Client: The target is a bacterial GIY-YIG nuclease family protein: MARTFSSLVRKQARELQAHSRNRLSLDPLYYVYALLDPRKPGSYLYTVGDKVVAFDHEPFYVGKGKGRRMYQHLEGCNLRGTHRKVQKINAIERAGYAPIVRQLSKEEPEATALAKEILLIAAVGRADLKSGPLTNHSDGGEGPAGQIISP

The starting minibinder is: MKEAIKRVAKLADRNPRLGARIFKALVEFNGSIASEEDLREVLRVARRFPPKDYREIVRALERVRSQ

Structure prediction before any mutation:
Amino acid sequence: MARTFSSLVRKQARELQAHSRNRLSLDPLYYVYALLDPRKPGSYLYTVGDKVVAFDHEPFYVGKGKGRRMYQHLEGCNLRGTHRKVQKINAIERAGYAPIVRQLSKEEPEATALAKEILLIAAVGRADLKSGPLTNHSDGGEGPAGQIISP
Amino acid sequence: MKEAIKRVAKLADRNPRLGARIFKALVEFNGSIASEEDLREVLRVARRFPPKDYREIVRALERVRSQ
């Protein structure tokens, strides 16, 4: 095998593998995660469908993401504003702690992750609706736009 | 369960194909739909989707209930 031919083949293989990965996964894959308050240890059990989801600290945010999404909330440039999640993170850090990040699922098709996000938010409950501790401002399931029409 | 069904129905108004896929996944994730009230509501909402999506949701529901 010629050296030049081998180099071209490896380059094309990397490009085909990238495109193949996209084609094999027509929709991007996502995981579901939660942010937990380290100041509130305990046994927090939530019935989600016919399953029980357990946390050893109080959850305060549920989300869907890929890659580093679940850690991006903790980056300083994202800790500005009036969102209840951001206020909670700042309070935790002022108390000398760090929010606990817990991935709740492997990466899976977007519709599956959205369904789990919706079910989990409903089971745990939203603080702004006085139904639970979550700082989420919607019931989830917003898709790639992620936009929430706030009242 | 009722809150989740209502949420997916609202999302389906904006994006019927995504809504149907989310609804199918919601049925599959629950493992079992124990109450008859929830079963009736699932079927009521499922009928709003195109026939292919409706059939897939019903098939998923049958698999879950046959456990």

Consultant: Every structure and outcome I describe is computed by a model, not measured.

Client: Take Ile22Leu with Asn30Tyr. In the binder's second helix, Ile22 rests on the target's Ala111, Leu114 and Ala115, and Asn30 hydrogen-bonds to the target's Gly49 backbone. Is predicted affinity enhanced?

Consultant: No, it is diminished, so the starting design remains the incumbent. The model cannot place this mutant confidently, and either replacement could be responsible.

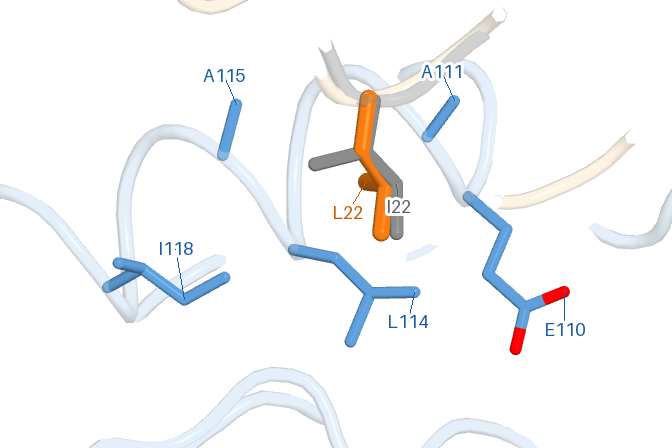
Ile22Leu laid onto the earlier pose near target Ala111, Leu114 and Ala115, with the old side chain gray, the new orange and target residues blue. Here and below, any dashes link polar atoms that lie close in one sampled model; the text goes by what most predictions agree on, which may be fewer bonds.

Client: With Glu3Arg and Leu18Lys, does the hold change? Glu3, in the first helix, grazes the target's Ala122; Leu18, in the second, lies against its Leu114.

Consultant: Yes, it is predicted to hold better, and both replacements are kept. The binder shifts, with Arg3 forming a salt bridge to target Asp139, despite nearby Arg126, and Lys18 another to target Glu110. Complementary charge probably helps, though neither replacement is isolated.

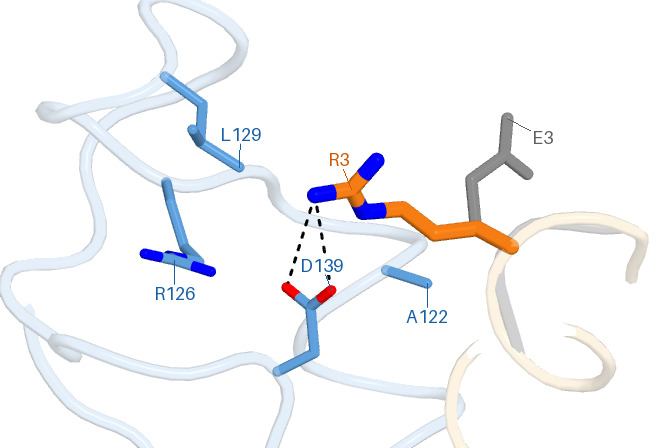
Glu3Arg near target Arg126 and Asp139, with the old binder laid onto the new pose.

Client: Is Ile22Asn stronger or weaker? It replaces the side chain on target Ala111, Leu114 and Ala115.

Consultant: Much weaker in the prediction, with no reliable pose. That nonpolar patch probably offers a polar amide nothing in return for shedding its water.

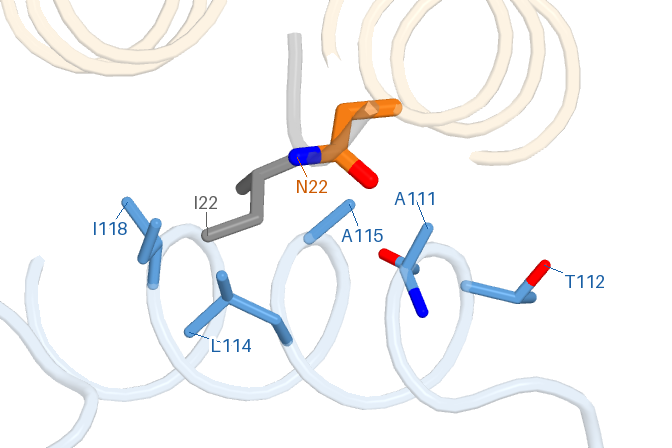
Ile22Asn near target Ala111, Leu114 and Ala115.

Client: Val8, in the first helix, only brushes the target's Ile118. Does Val8Ala enhance affinity?

Consultant: No, computed affinity falls. Ala8 makes no lasting target contact, and the binder shifts, bringing its Leu26 against target Ala115. Valine's bulk may help seat the helices.

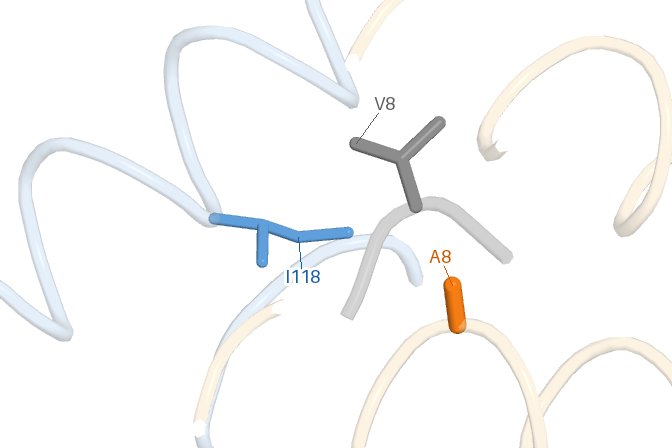
Val8Ala near target Ile118.

Client: Val27, in the second helix, has no consistent target contact. Does Val27Ile alter the grip?

Consultant: Yes, the modelled grip improves, making this the incumbent. Ile27 also stays off the target, but the pose moves. The binder's Phe29 gains a backbone hydrogen bond to target Lys51, while Asn30 stops packing on target Gly49 and bonds backbone to backbone with Asp50. The effect seems indirect, perhaps through the binder's internal packing.

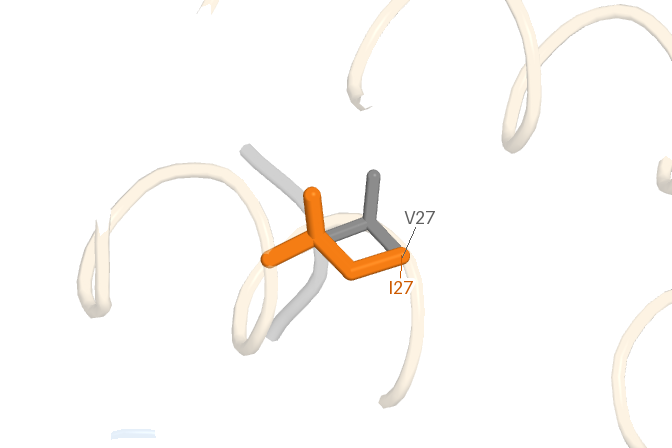
Val27Ile, with no target residue close enough to draw.

Client: Arg59, in the fourth helix, also sits clear of the target. Is Arg59Glu stronger or weaker?

Consultant: Neither; predicted binding is equivalent, and Arg59 stays. Glu59 makes no steady contact either, which probably explains why reversing the charge matters so little.

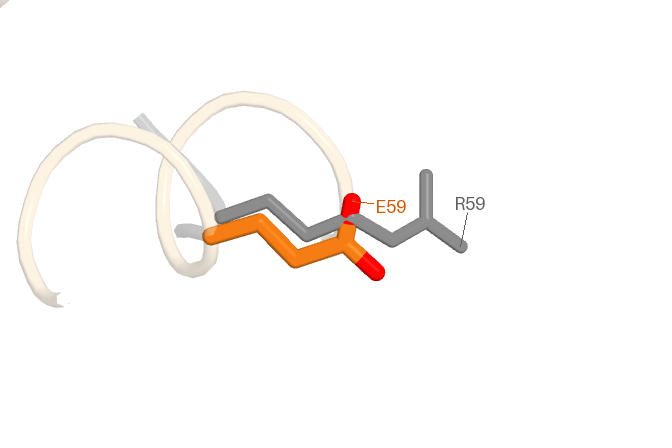
Arg59Glu, with no target residue near enough to show.

Client: What about Arg7Phe with Asn15Val? Arg7, in the first helix, packs against target Ile118 and Asp139, hydrogen-bonds to Gly140's backbone and pairs with Glu142. Asn15, in a loop, has no regular contact. Is affinity enhanced?

Consultant: No, predicted affinity drops sharply. Phe7 touches target Ile118, Asp139, Gly140 and Ile148, and Val15 reaches Ile149, but Arg7's polar bonds disappear, as does Lys18's salt bridge. The added nonpolar contact apparently cannot compensate, though the two replacements' effects are inseparable.

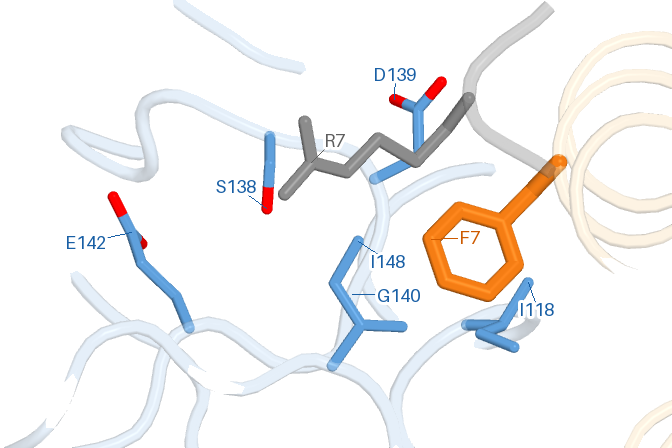
Arg7Phe near target Ile118, Asp139, Gly140 and Glu142.

Client: Do Phe29Trp and Lys52Arg change the hold? Phe29, in the second helix, nestles among target Val48, Lys51, Lys116 and Leu119, with its backbone bond to Lys51. Lys52, in the fourth, has no steady contact.

Consultant: Yes, the predicted hold is better, and both carry forward. Trp29 keeps those contacts and adds target Leu120, although Asn30 loses its bond to target Gly49. Arg52 stays away from the target, so the larger ring is the likelier cause, but this pair cannot establish that.

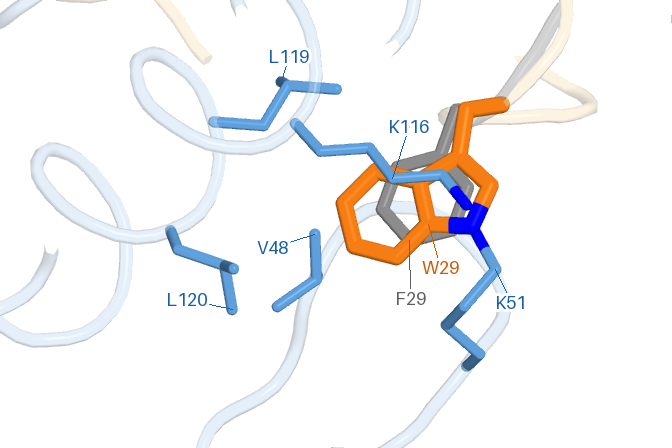
Phe29Trp among target Val48, Lys51, Lys116, Leu119 and Leu120.

Client: Is Val8Glu stronger or weaker, given valine's light touch on target Ile118?

Consultant: Far weaker by prediction, and no dependable pose emerges. Together with the alanine result, this suggests the position needs some nonpolar bulk and tolerates charge poorly.

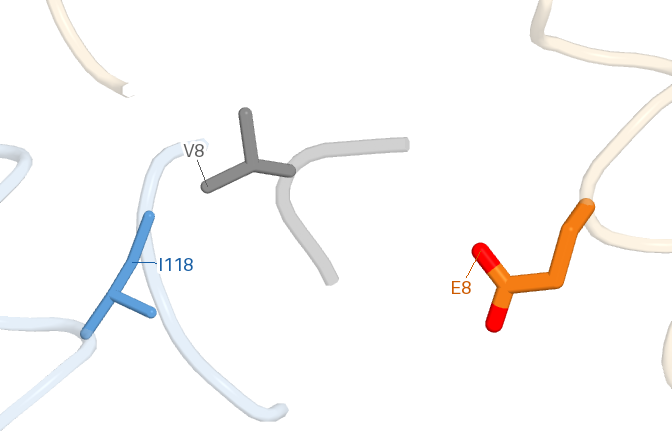
Val8Glu laid onto the earlier pose near target Ile118.

Client: Does Ile22Val enhance affinity? Isoleucine still covers target Ala111, Leu114 and Ala115.

Consultant: Yes, predicted affinity rises, and this becomes the incumbent. Val22 covers the same residues, and Asn30 regains its bond to target Gly49, though Arg7 loses target Glu142 and Leu11 leaves target Gly141. Valine stays nonpolar, unlike asparagine, and its smaller size may fit this patch better.

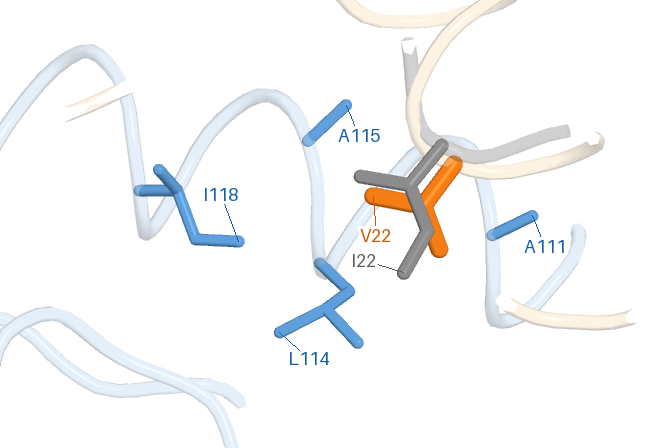
Ile22Val against target Ala111, Leu114 and Ala115.

Client: Trp29 touches target Val48, Lys51, Lys116, Leu119 and Leu120. Does Trp29Ile hold any differently?

Consultant: Yes, it loses hold in the model. Ile29 reaches only target Ala115, Lys116 and Leu119, and the backbone bonds to Lys51 and Asp50 vanish. Isoleucine seems too short to span from the target's helix to its strands.

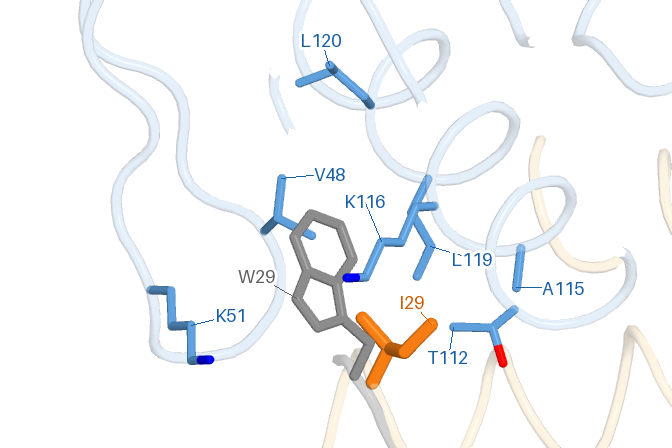
Trp29Ile near target Val48, Lys51, Ala115, Lys116 and Leu119.

Client: Leu26, in the second helix, leans on target Leu119. Is Leu26Arg stronger or weaker?

Consultant: It is predicted to be much weaker, with no trustworthy placement. A long, charged side chain probably disrupts this leucine-to-leucine packing.

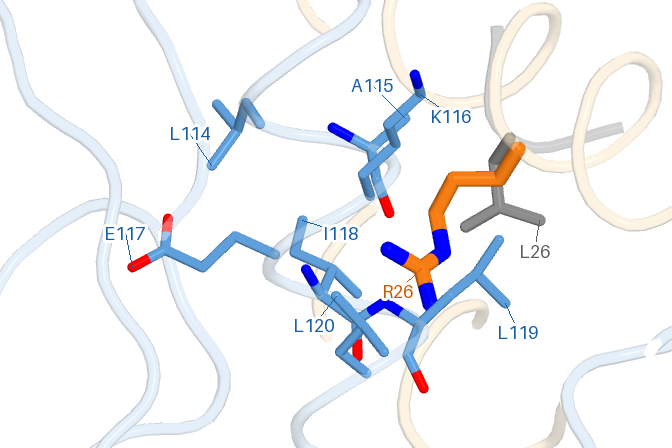
Leu26Arg laid onto the earlier pose near target Ala115, Ile118 and Leu119.

Client: Consider Arg7Phe with Lys18Glu. Arg7 contacts target Ile118, Asp139 and the Gly140 backbone; Lys18 pairs with target Glu110. Is affinity enhanced?

Consultant: No, computed affinity is greatly diminished. The pose shifts: Phe7 settles on target Ala111, Leu114, Ala115, Ile118 and Gly141, while Val22 loses Leu114 and Ala115. Glu18 only skims target Ala111. The ring may compete for valine's patch, and Glu110 may repel Glu18, but neither effect is isolated.

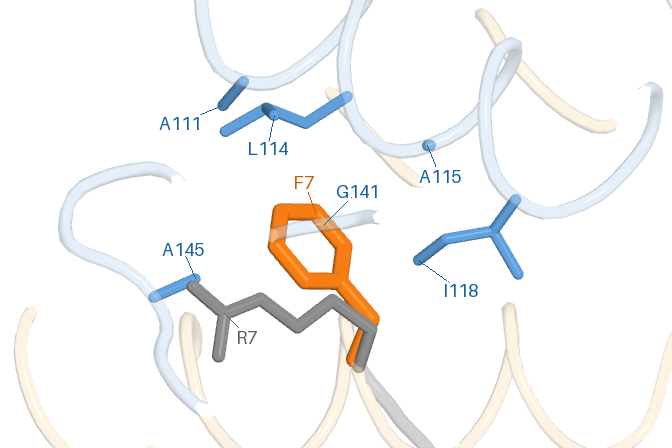
Arg7Phe near target Ala111, Leu114, Ala115 and Ile118, with the old binder laid onto the new pose.

Client: Does Trp29Arg change the grip? It removes the ring lying between target Val48, Lys51, Lys116, Leu119 and Leu120.

Consultant: Yes, the predicted grip is far poorer, and the pose becomes uncertain. Arginine likely suffers from bringing positive charge to a largely nonpolar site flanked by two lysines.

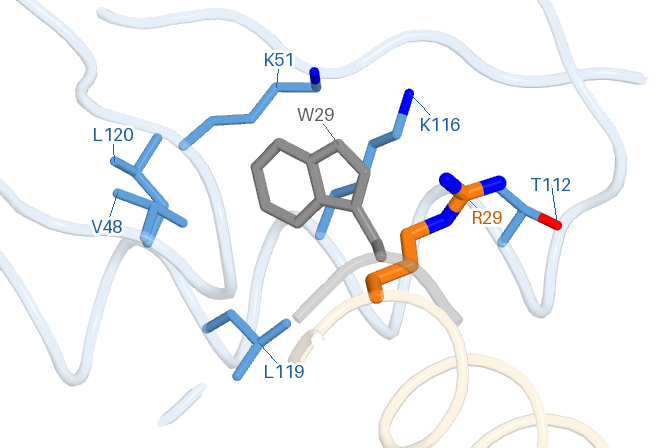
Trp29Arg near target Val48, Lys51, Lys116 and Leu119.

Client: Gly31, in the loop after the second helix, makes glancing contact with target Asp50. Is Gly31Pro stronger or weaker?

Consultant: Much weaker, the model predicts. Pro31 packs against Asp50, but Trp29 loses target Leu120, and the backbone bonds to Lys51 and Asp50 break. Proline's rigid ring probably prevents a turn that glycine allows.

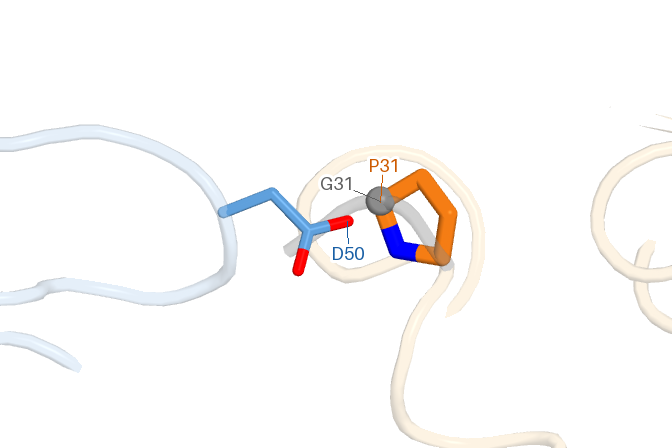
Gly31Pro beside target Asp50.

Client: Arg3 forms a salt bridge with target Asp139, close to Arg126. Does Arg3His enhance affinity?

Consultant: No, expected affinity declines. His3 packs against Asp139 and hydrogen-bonds to it, but is mostly uncharged. The salt bridge seems worth more than escaping Arg126's repulsion.

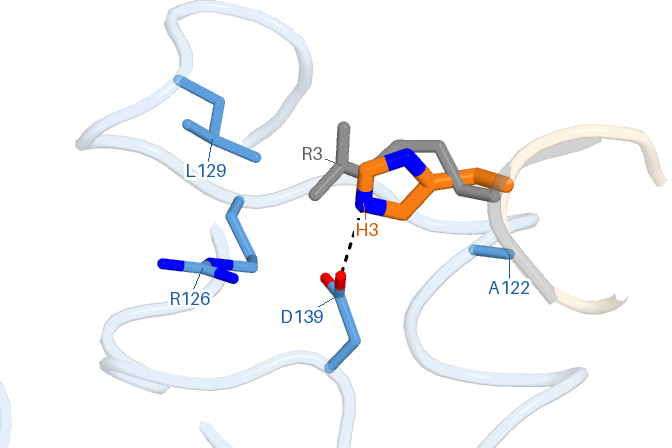
Arg3His near target Arg126 and Asp139.

Client: With Trp29Phe, does the hold differ? Tryptophan spans target Val48, Lys51, Lys116, Leu119 and Leu120.

Consultant: Yes, the modelled hold weakens. Phe29 keeps everything except Leu120. Since Arg52 remains, this isolates tryptophan's advantage, which probably comes from its extra reach.

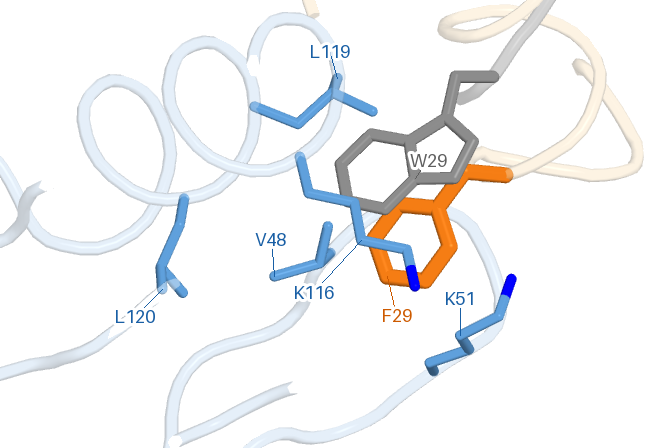
Trp29Phe among target Val48, Lys51, Lys116, Leu119 and Leu120.

Client: Is Val22Trp with Asn30Trp stronger or weaker? Val22 sits on target Ala111, Leu114 and Ala115; Asn30 bonds to the backbone of target Gly49 and Asp50.

Consultant: Far weaker in the prediction, without a credible pose. Either bulky ring could crowd the interface, and this mutant cannot tell us which.

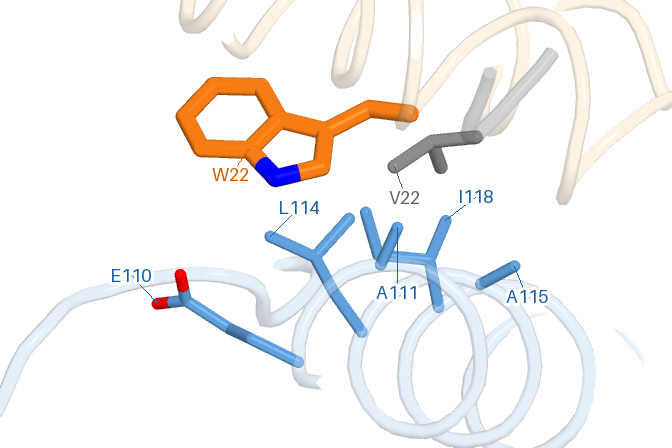
Val22Trp near target Ala111, Leu114 and Ala115.

Client: Which design comes out best?

Consultant: The one carrying Glu3Arg, Leu18Lys, Ile22Val, Val27Ile, Phe29Trp and Lys52Arg. It has a confidently modelled interface and is predicted to bind far better than the start.

Its sequence is: MKRAIKRVAKLADRNPRKGARVFKALIEWNGSIASEEDLREVLRVARRFPPRDYREIVRALERVRSQ

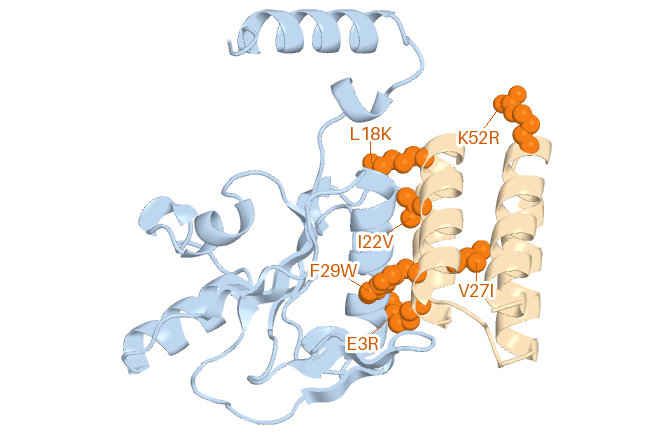
The final complex, with the target pale blue, the binder pale orange and side chains that differ from the start as orange spheres.

Client: What does this target want from a binder?

Consultant: The predictions favor a nonpolar face along the target's helix: small Val22 on Ala111, Leu114 and Ala115, Leu26 on Leu119, and large Trp29 spanning from Leu120 to Val48 and Lys51. Asn30 adds hydrogen bonds to the neighboring target loop, apparently helped by flexible Gly31.

Around that core, they favor positive side chains: Arg3 at target Asp139, Arg7 at Asp139 and Gly140, and Lys18 at Glu110, though the last two are never changed alone. Val8 and Ile27 seem to contribute indirectly through nonpolar bulk.

They disfavor a polar residue at binder position 22, charge at 8, 26 or 29, smaller side chains at 8 or 29, and proline at 31. Phenylalanine at 7 and large rings at 22 or 30 also look risky, although that evidence comes only from paired replacements.